A lysine on a surface loop is the hub of this site on DNA-directed RNA polymerase subunit Rpo11 from Thermococcus kodakarensis. In the starting design, an antibody Fv, the light chain surrounded it with hydrogen bonds, nonpolar contact and a salt bridge. All structures and binding effects here were computed, and none has been tested by experiment.

Target sequence: MRIEVIRREENLLEFYLEGEDHTFANLLTETLHENEHVTFAGYTIEHPITMARKPRFKVVTDGKITPEKALEEAAQKIFDRAREVLEAWKAAIE

Starting design: VH: QVQLVQSGAEVKKPGSSVKVSCKASGGDFIEDNVSWVRQAPGQGLEYLGYINPFKGKARYNQKFKGRVTITADKSTSTAYMELSSLRSEDTAVYYCARPYSGGYSGQAFYYWGQGTMVTVSS VL: DVVMTQSPLSLPVTLGQPASISCRSSQSLVNSEGNNLLYWFQQRPGQSPRRLIYKASNRDSGVPDRFSGSGSGTDFTLKISRVEAEDVGVYYCMQGFELIDTFGQGTKLEIK

A model of the two together, with the target as the first chain:
Amino acid sequence: MRIEVIRREENLLEFYLEGEDHTFANLLTETLHENEHVTFAGYTIEHPITMARKPRFKVVTDGKITPEKALEEAAQKIFDRAREVLEAWKAAIE
Amino acid sequence: QVQLVQSGAEVKKPGSSVKVSCKASGGDFIEDNVSWVRQAPGQGLEYLGYINPFKGKARYNQKFKGRVTITADKSTSTAYMELSSLRSEDTAVYYCARPYSGGYSGQAFYYWGQGTMVTVSS
Amino acid sequence: DVVMTQSPLSLPVTLGQPASISCRSSQSLVNSEGNNLLYWFQQRPGQSPRRLIYKASNRDSGVPDRFSGSGSGTDFTLKISRVEAEDVGVYYCMQGFELIDTFGQGTKLEIK
Repeated sequence: MRIEVIRREENLLEFYLEGEDHTFANLLTETLHENEHVTFAGYTIEHPITMARKPRFKVVTDGKITPEKALEEAAQKIFDRAREVLEAWKAAIE
Repeated sequence: QVQLVQSGAEVKKPGSSVKVSCKASGGDFIEDNVSWVRQAPGQGLEYLGYINPFKGKARYNQKFKGRVTITADKSTSTAYMELSSLRSEDTAVYYCARPYSGGYSGQAFYYWGQGTMVTVSS
Repeated sequence: DVVMTQSPLSLPVTLGQPASISCRSSQSLVNSEGNNLLYWFQQRPGQSPRRLIYKASNRDSGVPDRFSGSGSGTDFTLKISRVEAEDVGVYYCMQGFELIDTFGQGTKLEIK
């Protein structure tokens, strides 16, 4: 998994997330939408045949946090959800 | 660049409602919030709330709880602010405002509408 | 609830002299990234407000360099190094720390 920054401004971040497809791109985008300070988040796959594993993201914030901070918080939230599943499973099999 | 054009002045009776429009041109309408600010004659600025056109979600200043409704129409790039149960104290100039989303100065209230005077009198 | 208090509320200034406006918030405006979410606006007579300064100290494009912002946490200052006739108007500080922003009362700058 690899990030290639395309455009970086105070409240706007565009990047490729190389190595992922619609599965993770949808999860990341929906998680970003949960942040009140994210005013826009979306992705596209520019060339479905040649770039199937290289979704292009755009994240815009309201200026109360940066898009970089919003991305960090989304990634942390995804991590925490995965940990909750693990703990729930451990509790269920005791 | 972004331009914000508001609807014309209105004269209203107490207890009625007013709906002010704000048409945006330039930029990407759905990417940024539309904020509403008012100013009573000779008074300071007062923030009413905002809408996010992409999410369709609005947030309001608690002072106006239940009286203000902010909406957006993506197909016309237009935001609306409706204030109900009007009182004489609601006489003010109402402004819409947007951030500069594509640049290095990109925070709230960079672009302002021309203002809409709303007069509430019996 | 963040309360913004400006001082002075009225500021008569001799043309060509410096002016200073103070803004105090009831709590720190520093976000998780270390940015001070404090903004300054100018409203000339009969006009819509105009943003001058964002994040306490950053001048917007087209704002003359005689305007400067400083301060951090709860105490902020807008300075005009040499007041000109076109600087007449009301100046507002605003906090952007909460989801719903709050303005100070305004400072009316006049040429005496």

Binder residues carry H: or L: for the heavy or light chain, and target residues have no prefix. Numbering is sequential along each chain.

The lysine, Lys64, paired with L:Asp101. Heavy-chain loops CDR-H1 and CDR-H2 covered Thr39 and Phe40, while CDR-H3 ran past Glu9, Asn11 and Gly63. Each variant was built on and compared with the template, the best design up to that point.

## Variant 1: H:Glu31→Met and H:Asn33→His

H:Glu31 formed a salt bridge with Lys58, lay against Phe40 and hydrogen-bonded to Thr39 through its backbone, while H:Asn33 only grazed Thr39 and Asp62. With both swapped, computed binding went down sharply. No reliable pose emerged, so the loss cannot be traced to particular contacts or to either swap.

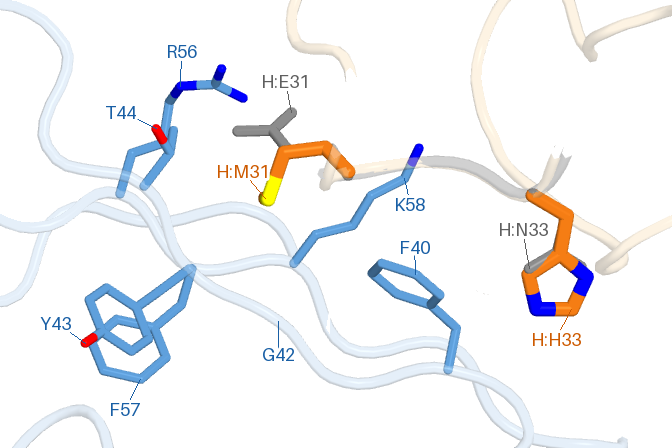
H:Glu31→Met and H:Asn33→His, with the old binder overlaid on the new pose, old side chains in gray, new ones in orange and target residues, including Phe40 and Lys58, in blue. Dashes in these pictures mark polar contacts in a single prediction; the text counts only contacts that most of the models share.

## Variant 2: H:Asp32→His

H:Asp32, in CDR-H1, made only marginal contact with Thr39 and Val60. Histidine scored about level with the template and was not kept. It was equally peripheral. Elsewhere, H:Tyr100 gained contact with Asp62 and Lys64 while CDR-H3 lost hydrogen bonds to Asn11 and Gly63, changes that may have offset each other.

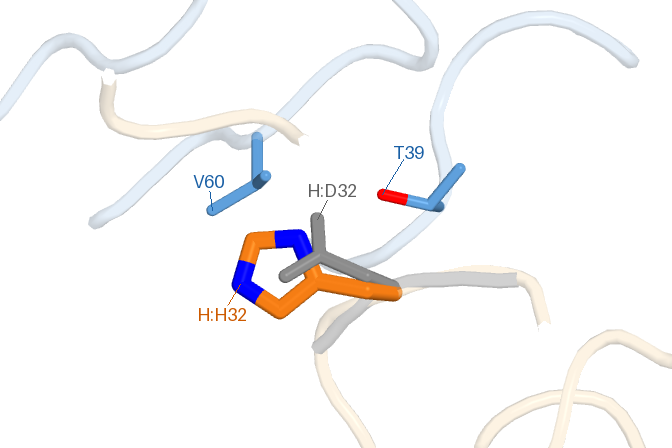
H:Asp32→His beside Thr39 and Val60.

## Variant 3: H:Asp32→His and H:Gln107→Gly

The same histidine was paired with a swap at H:Gln107, which rested on Gly63 and hydrogen-bonded to its backbone. The modelled interaction got stronger, and both swaps entered the template.

H:Gly107 merely brushed Asn11, Asp62 and Gly63, and H:Gly106 lost its bond to Asn11. Since histidine alone was neutral, the gain points to glycine, at least alongside H:His32. No new contact explains it, but removing the side chain may have let CDR-H3 settle more comfortably.

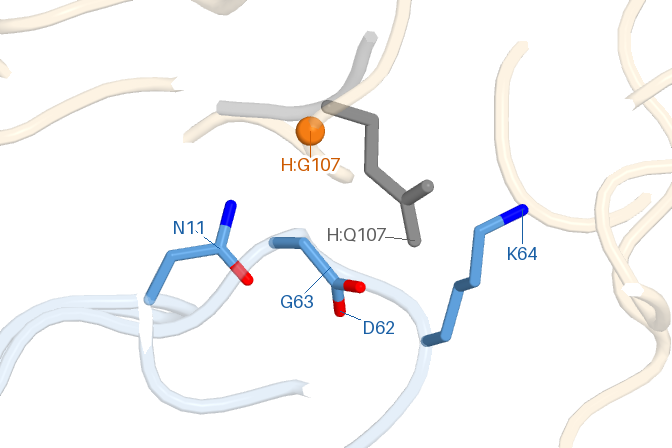
H:Gln107→Gly near Asn11, Asp62, Gly63 and Lys64.

## Variant 4: H:Glu31→Leu

H:Glu31 now touched Val60 as well as Thr39, Phe40 and Lys58. Leucine left computed binding essentially unchanged, so glutamate stayed. The backbone bond to Thr39 and the Phe40 contact survived, the salt bridge and Val60 contact disappeared, and the H:Ser105 backbone gained a bond to Glu10. The salt bridge may be worth little, as is common when water competes for the charges.

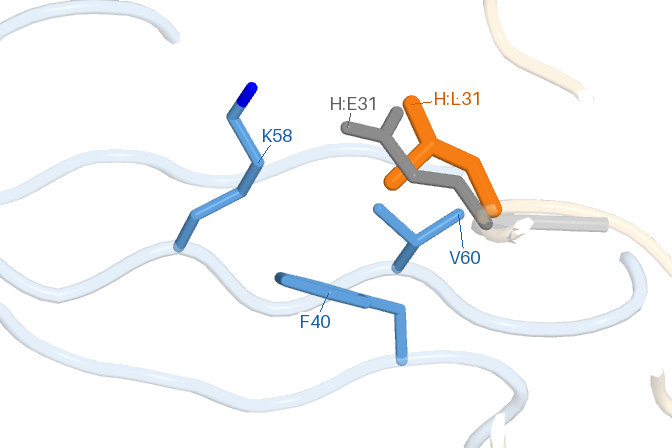
H:Glu31→Leu with Phe40, Lys58 and Val60.

## Variant 5: H:Gly103→Ser

In this template, H:Gly103 of CDR-H3 just skimmed Glu9. Serine was expected neither to help nor to hurt, and was not adopted. It made faint contact with Glu9 and Glu10, suggesting room for a small side chain but no useful partner for its hydroxyl.

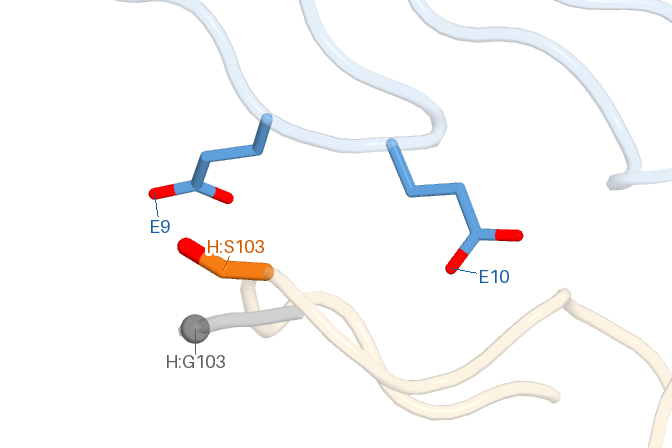
H:Gly103→Ser next to Glu9 and Glu10.

## Variant 6: H:Asn33→Thr

H:Asn33, in light contact with Thr39 and Asp62, was now swapped alone. The variant scored far below the template.

Threonine still grazed Thr39, but H:Asn52 lost its bond to the Thr39 backbone, H:Lys55 its packing against the target's His33, and H:Glu31 its Val60 contact. New links from H:Asp28 to Lys58 and H:Ser105 to Glu10 did not compensate. Asparagine probably positions the neighbouring loops in a way that β-branched threonine cannot. That would also fit variant 1, although two residues changed there.

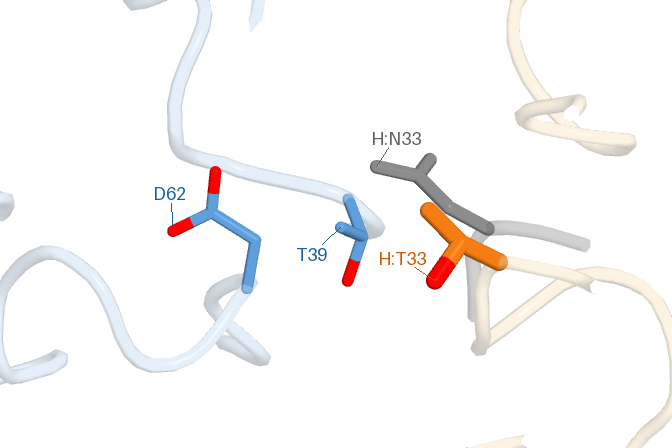
H:Asn33→Thr beside Thr39 and Asp62.

## Variant 7: L:Glu33→Asp

L:Glu33, in CDR-L1, hydrogen-bonded to the backbone and side chain of Thr66 and lay against Thr66 and Lys69. With aspartate, the modelled interaction got weaker. All those contacts remained and one with Ile65 was added, so the contacts do not explain the drop. The shorter side chain may reach the same partners with poorer geometry.

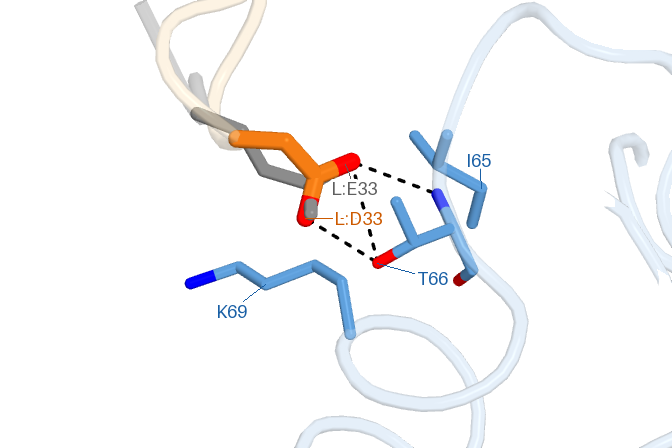
L:Glu33→Asp among Ile65, Thr66 and Lys69.

## Variant 8: L:Asn31→Gln

L:Asn31, in the same loop, hydrogen-bonded to the Lys64 backbone. Glutamine scored on a par with the template, which stayed as it was. The longer amide made the same bond, and the H:Ser105 backbone picked up one to Glu10. Extra length seems tolerable here as long as the bond to Lys64 survives.

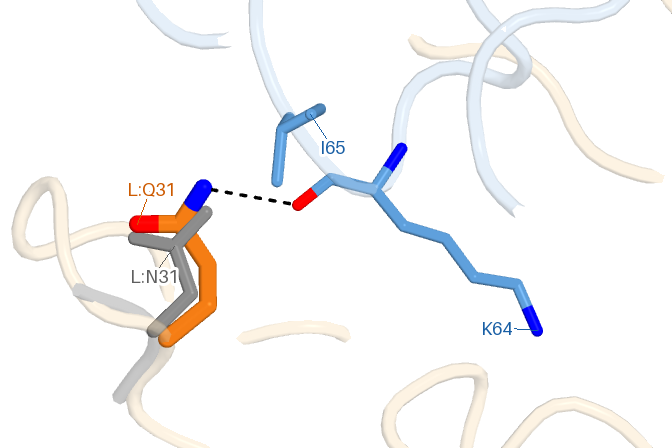
L:Asn31→Gln alongside Lys64 and Ile65.

## Variant 9: H:Ser105→Gly

H:Ser105, in CDR-H3, had only glancing contact with Glu10 and Asn11. Computed binding went up with glycine, and this variant became the template. Contact at the position remained just as light, offering no direct explanation. Glycine allows backbone angles that serine disfavors, which may help the loop follow the target's surface.

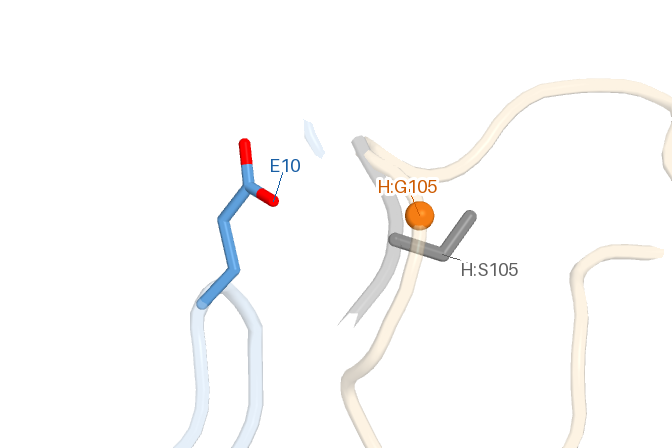
H:Ser105→Gly near Glu10.

## Variant 10: H:Gly107→Asp and L:Asn31→Met

H:Gly107 sat lightly by Asn11, Asp62 and Gly63, and L:Asn31 bonded to the Lys64 backbone. Together, the swaps were expected to hurt badly.

Aspartate pressed against Gly63 and brought its negative charge close to Glu10, while methionine touched Lys64 without the hydrogen bond. H:Gly103 lost its backbone pairing with Glu10 and Asn11, although H:Tyr104 and H:Gly105 gained contacts with Glu10. Repulsion and the missing bonds are plausible causes, but neither swap was tested alone.

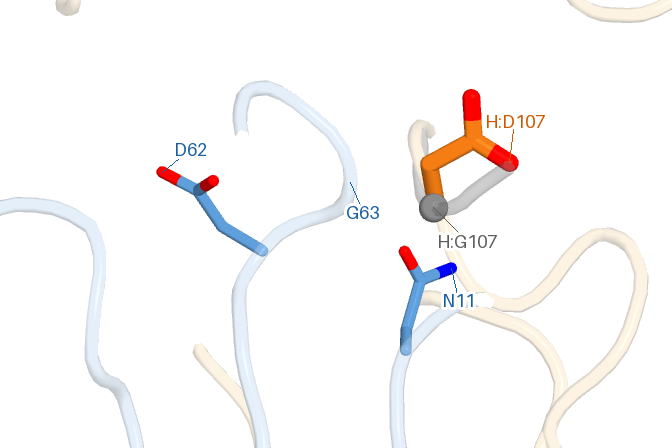
H:Gly107→Asp with Asn11, Asp62 and Gly63.

## Variant 11: H:Glu31→Leu

This swap was repeated on the template carrying H:Gly105, where glutamate still engaged Thr39, Phe40, Lys58 and Val60. Computed binding again held steady, and leucine was not retained. It preserved only the Thr39 and Phe40 contacts, while H:Gly103 lost bonds to Glu9 and Glu10. The charge at H:31 thus appeared dispensable in both backgrounds.

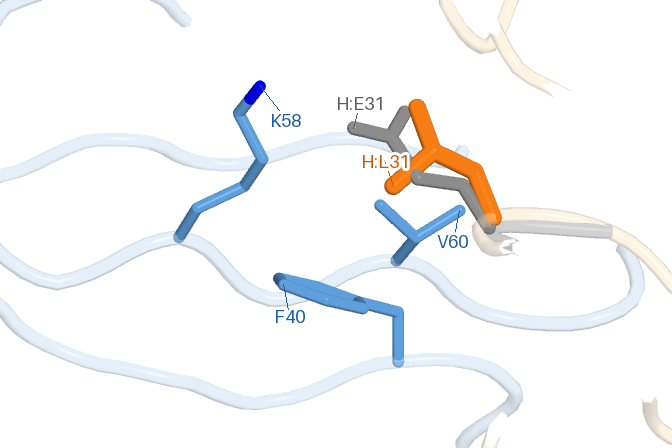
H:Glu31→Leu beside Phe40, Lys58 and Val60.

## Variant 12: H:Gly103→Ser

By now, the backbone of H:Gly103 hydrogen-bonded to Glu9, Glu10 and Asn11. Serine scored about the same, so glycine remained. Of those bonds, only the pairing with the Glu10 backbone persisted, while H:Gly105 gained a bond to Glu10. This flexible loop can apparently trade one set of backbone bonds for another at little cost.

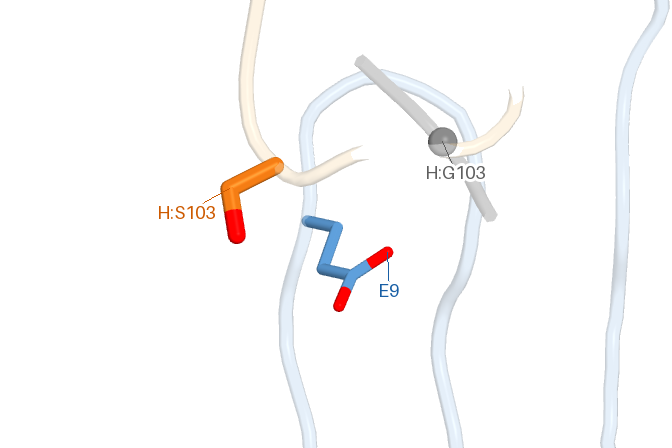
H:Gly103→Ser near Glu9, with the old binder overlaid on the new pose.

## Variant 13: H:Phe54→Ile

H:Phe54, in CDR-H2, rested on the target's His33 and Phe40. The modelled interaction was about as strong with isoleucine, and the template stood. Isoleucine reached only Phe40. H:Ile30 lost touch with Phe40 and H:Glu31 with Val60, while the L:Leu99 backbone gained a bond to Lys64. An aliphatic side chain seems able to stand in for the ring.

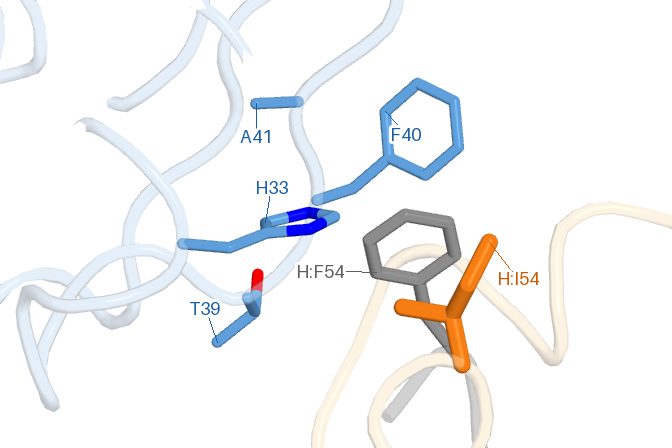
H:Phe54→Ile with the target's His33, Thr39, Phe40 and Ala41.

## Variant 14: L:Asn31→Tyr

Tyrosine replaced the small amide that bonded to the Lys64 backbone. The variant scored below the template. The new side chain hydrogen-bonded to His37 and lay against His37, Lys64 and Ile65, but the Lys64 backbone bond was gone, as was the bond from L:Glu33 to the Thr66 backbone. The added packing probably could not repay the disturbance to CDR-L1's hydrogen bonds.

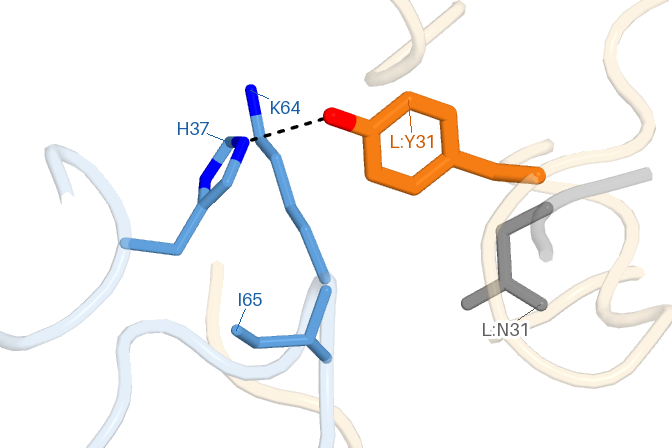
L:Asn31→Tyr among His37, Lys64 and Ile65.

## Variant 15: H:Phe54→Met

Methionine replaced the ring that spanned the target's His33 and Phe40. Computed binding went up slightly, and the swap was kept. Unlike isoleucine, methionine maintained both contacts. Its flexible, unbranched chain may fit these two rings a little better than phenylalanine did.

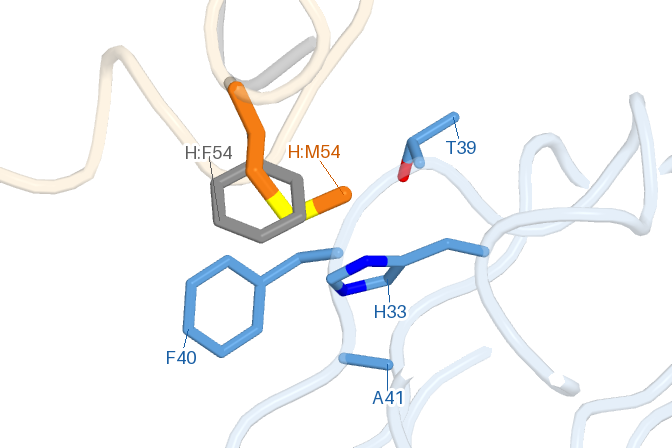
H:Phe54→Met with the target's His33, Thr39, Phe40 and Ala41.

## The resulting design

Variant 15 was the best overall and scored far above the start in predicted binding. It carried H:Asp32→His, H:Phe54→Met, H:Ser105→Gly and H:Gln107→Gly.

Final design: VH: QVQLVQSGAEVKKPGSSVKVSCKASGGDFIEHNVSWVRQAPGQGLEYLGYINPMKGKARYNQKFKGRVTITADKSTSTAYMELSSLRSEDTAVYYCARPYSGGYGGGAFYYWGQGTMVTVSS VL: DVVMTQSPLSLPVTLGQPASISCRSSQSLVNSEGNNLLYWFQQRPGQSPRRLIYKASNRDSGVPDRFSGSGSGTDFTLKISRVEAEDVGVYYCMQGFELIDTFGQGTKLEIK

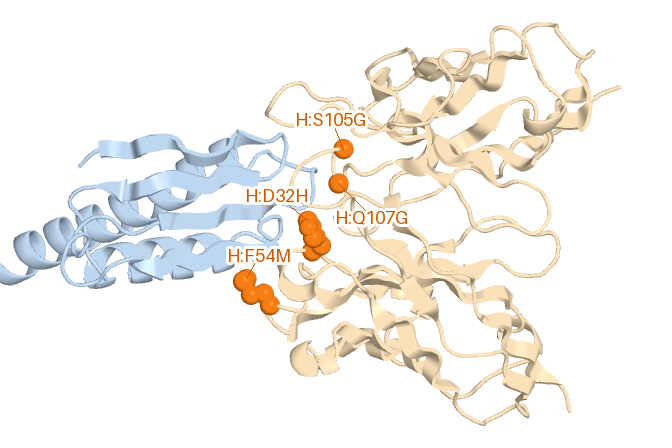
The whole final complex, with the target in pale blue, the binder in pale orange and side chains that differ from the start as orange spheres.

## What this target wants

The predictions favor precise polar contacts around Lys64 and Thr66: an amide at L:31 to reach the target's backbone, and glutamate over aspartate at L:33. Lys64 was also held by L:Asp101, L:Leu37 and the backbones of L:Gly96 and L:Glu98. Elsewhere, H:Lys57 and H:Arg59 paired with Glu36, L:Lys55 paired with Glu10, and H:Asn52 and H:Lys55 bonded to the target's backbone. These supporting positions were never varied.

Around Phe40, the models favor a hydrophobic side chain at H:54, with methionine slightly ahead, and accept glutamate or leucine at H:31. They prefer asparagine at H:33, despite its sparse contacts. CDR-H3 meets the stretch from Glu9 to Asn11 largely through its backbone, and did best with glycine at H:105 and H:107, while H:103 accepted glycine or serine.

The predictions argue against threonine at H:33 and a bulky ring at L:31. Less certainly, because these came in paired swaps, they also disfavor histidine at H:33, methionine at L:31 and a negative charge at H:107, close to Glu10.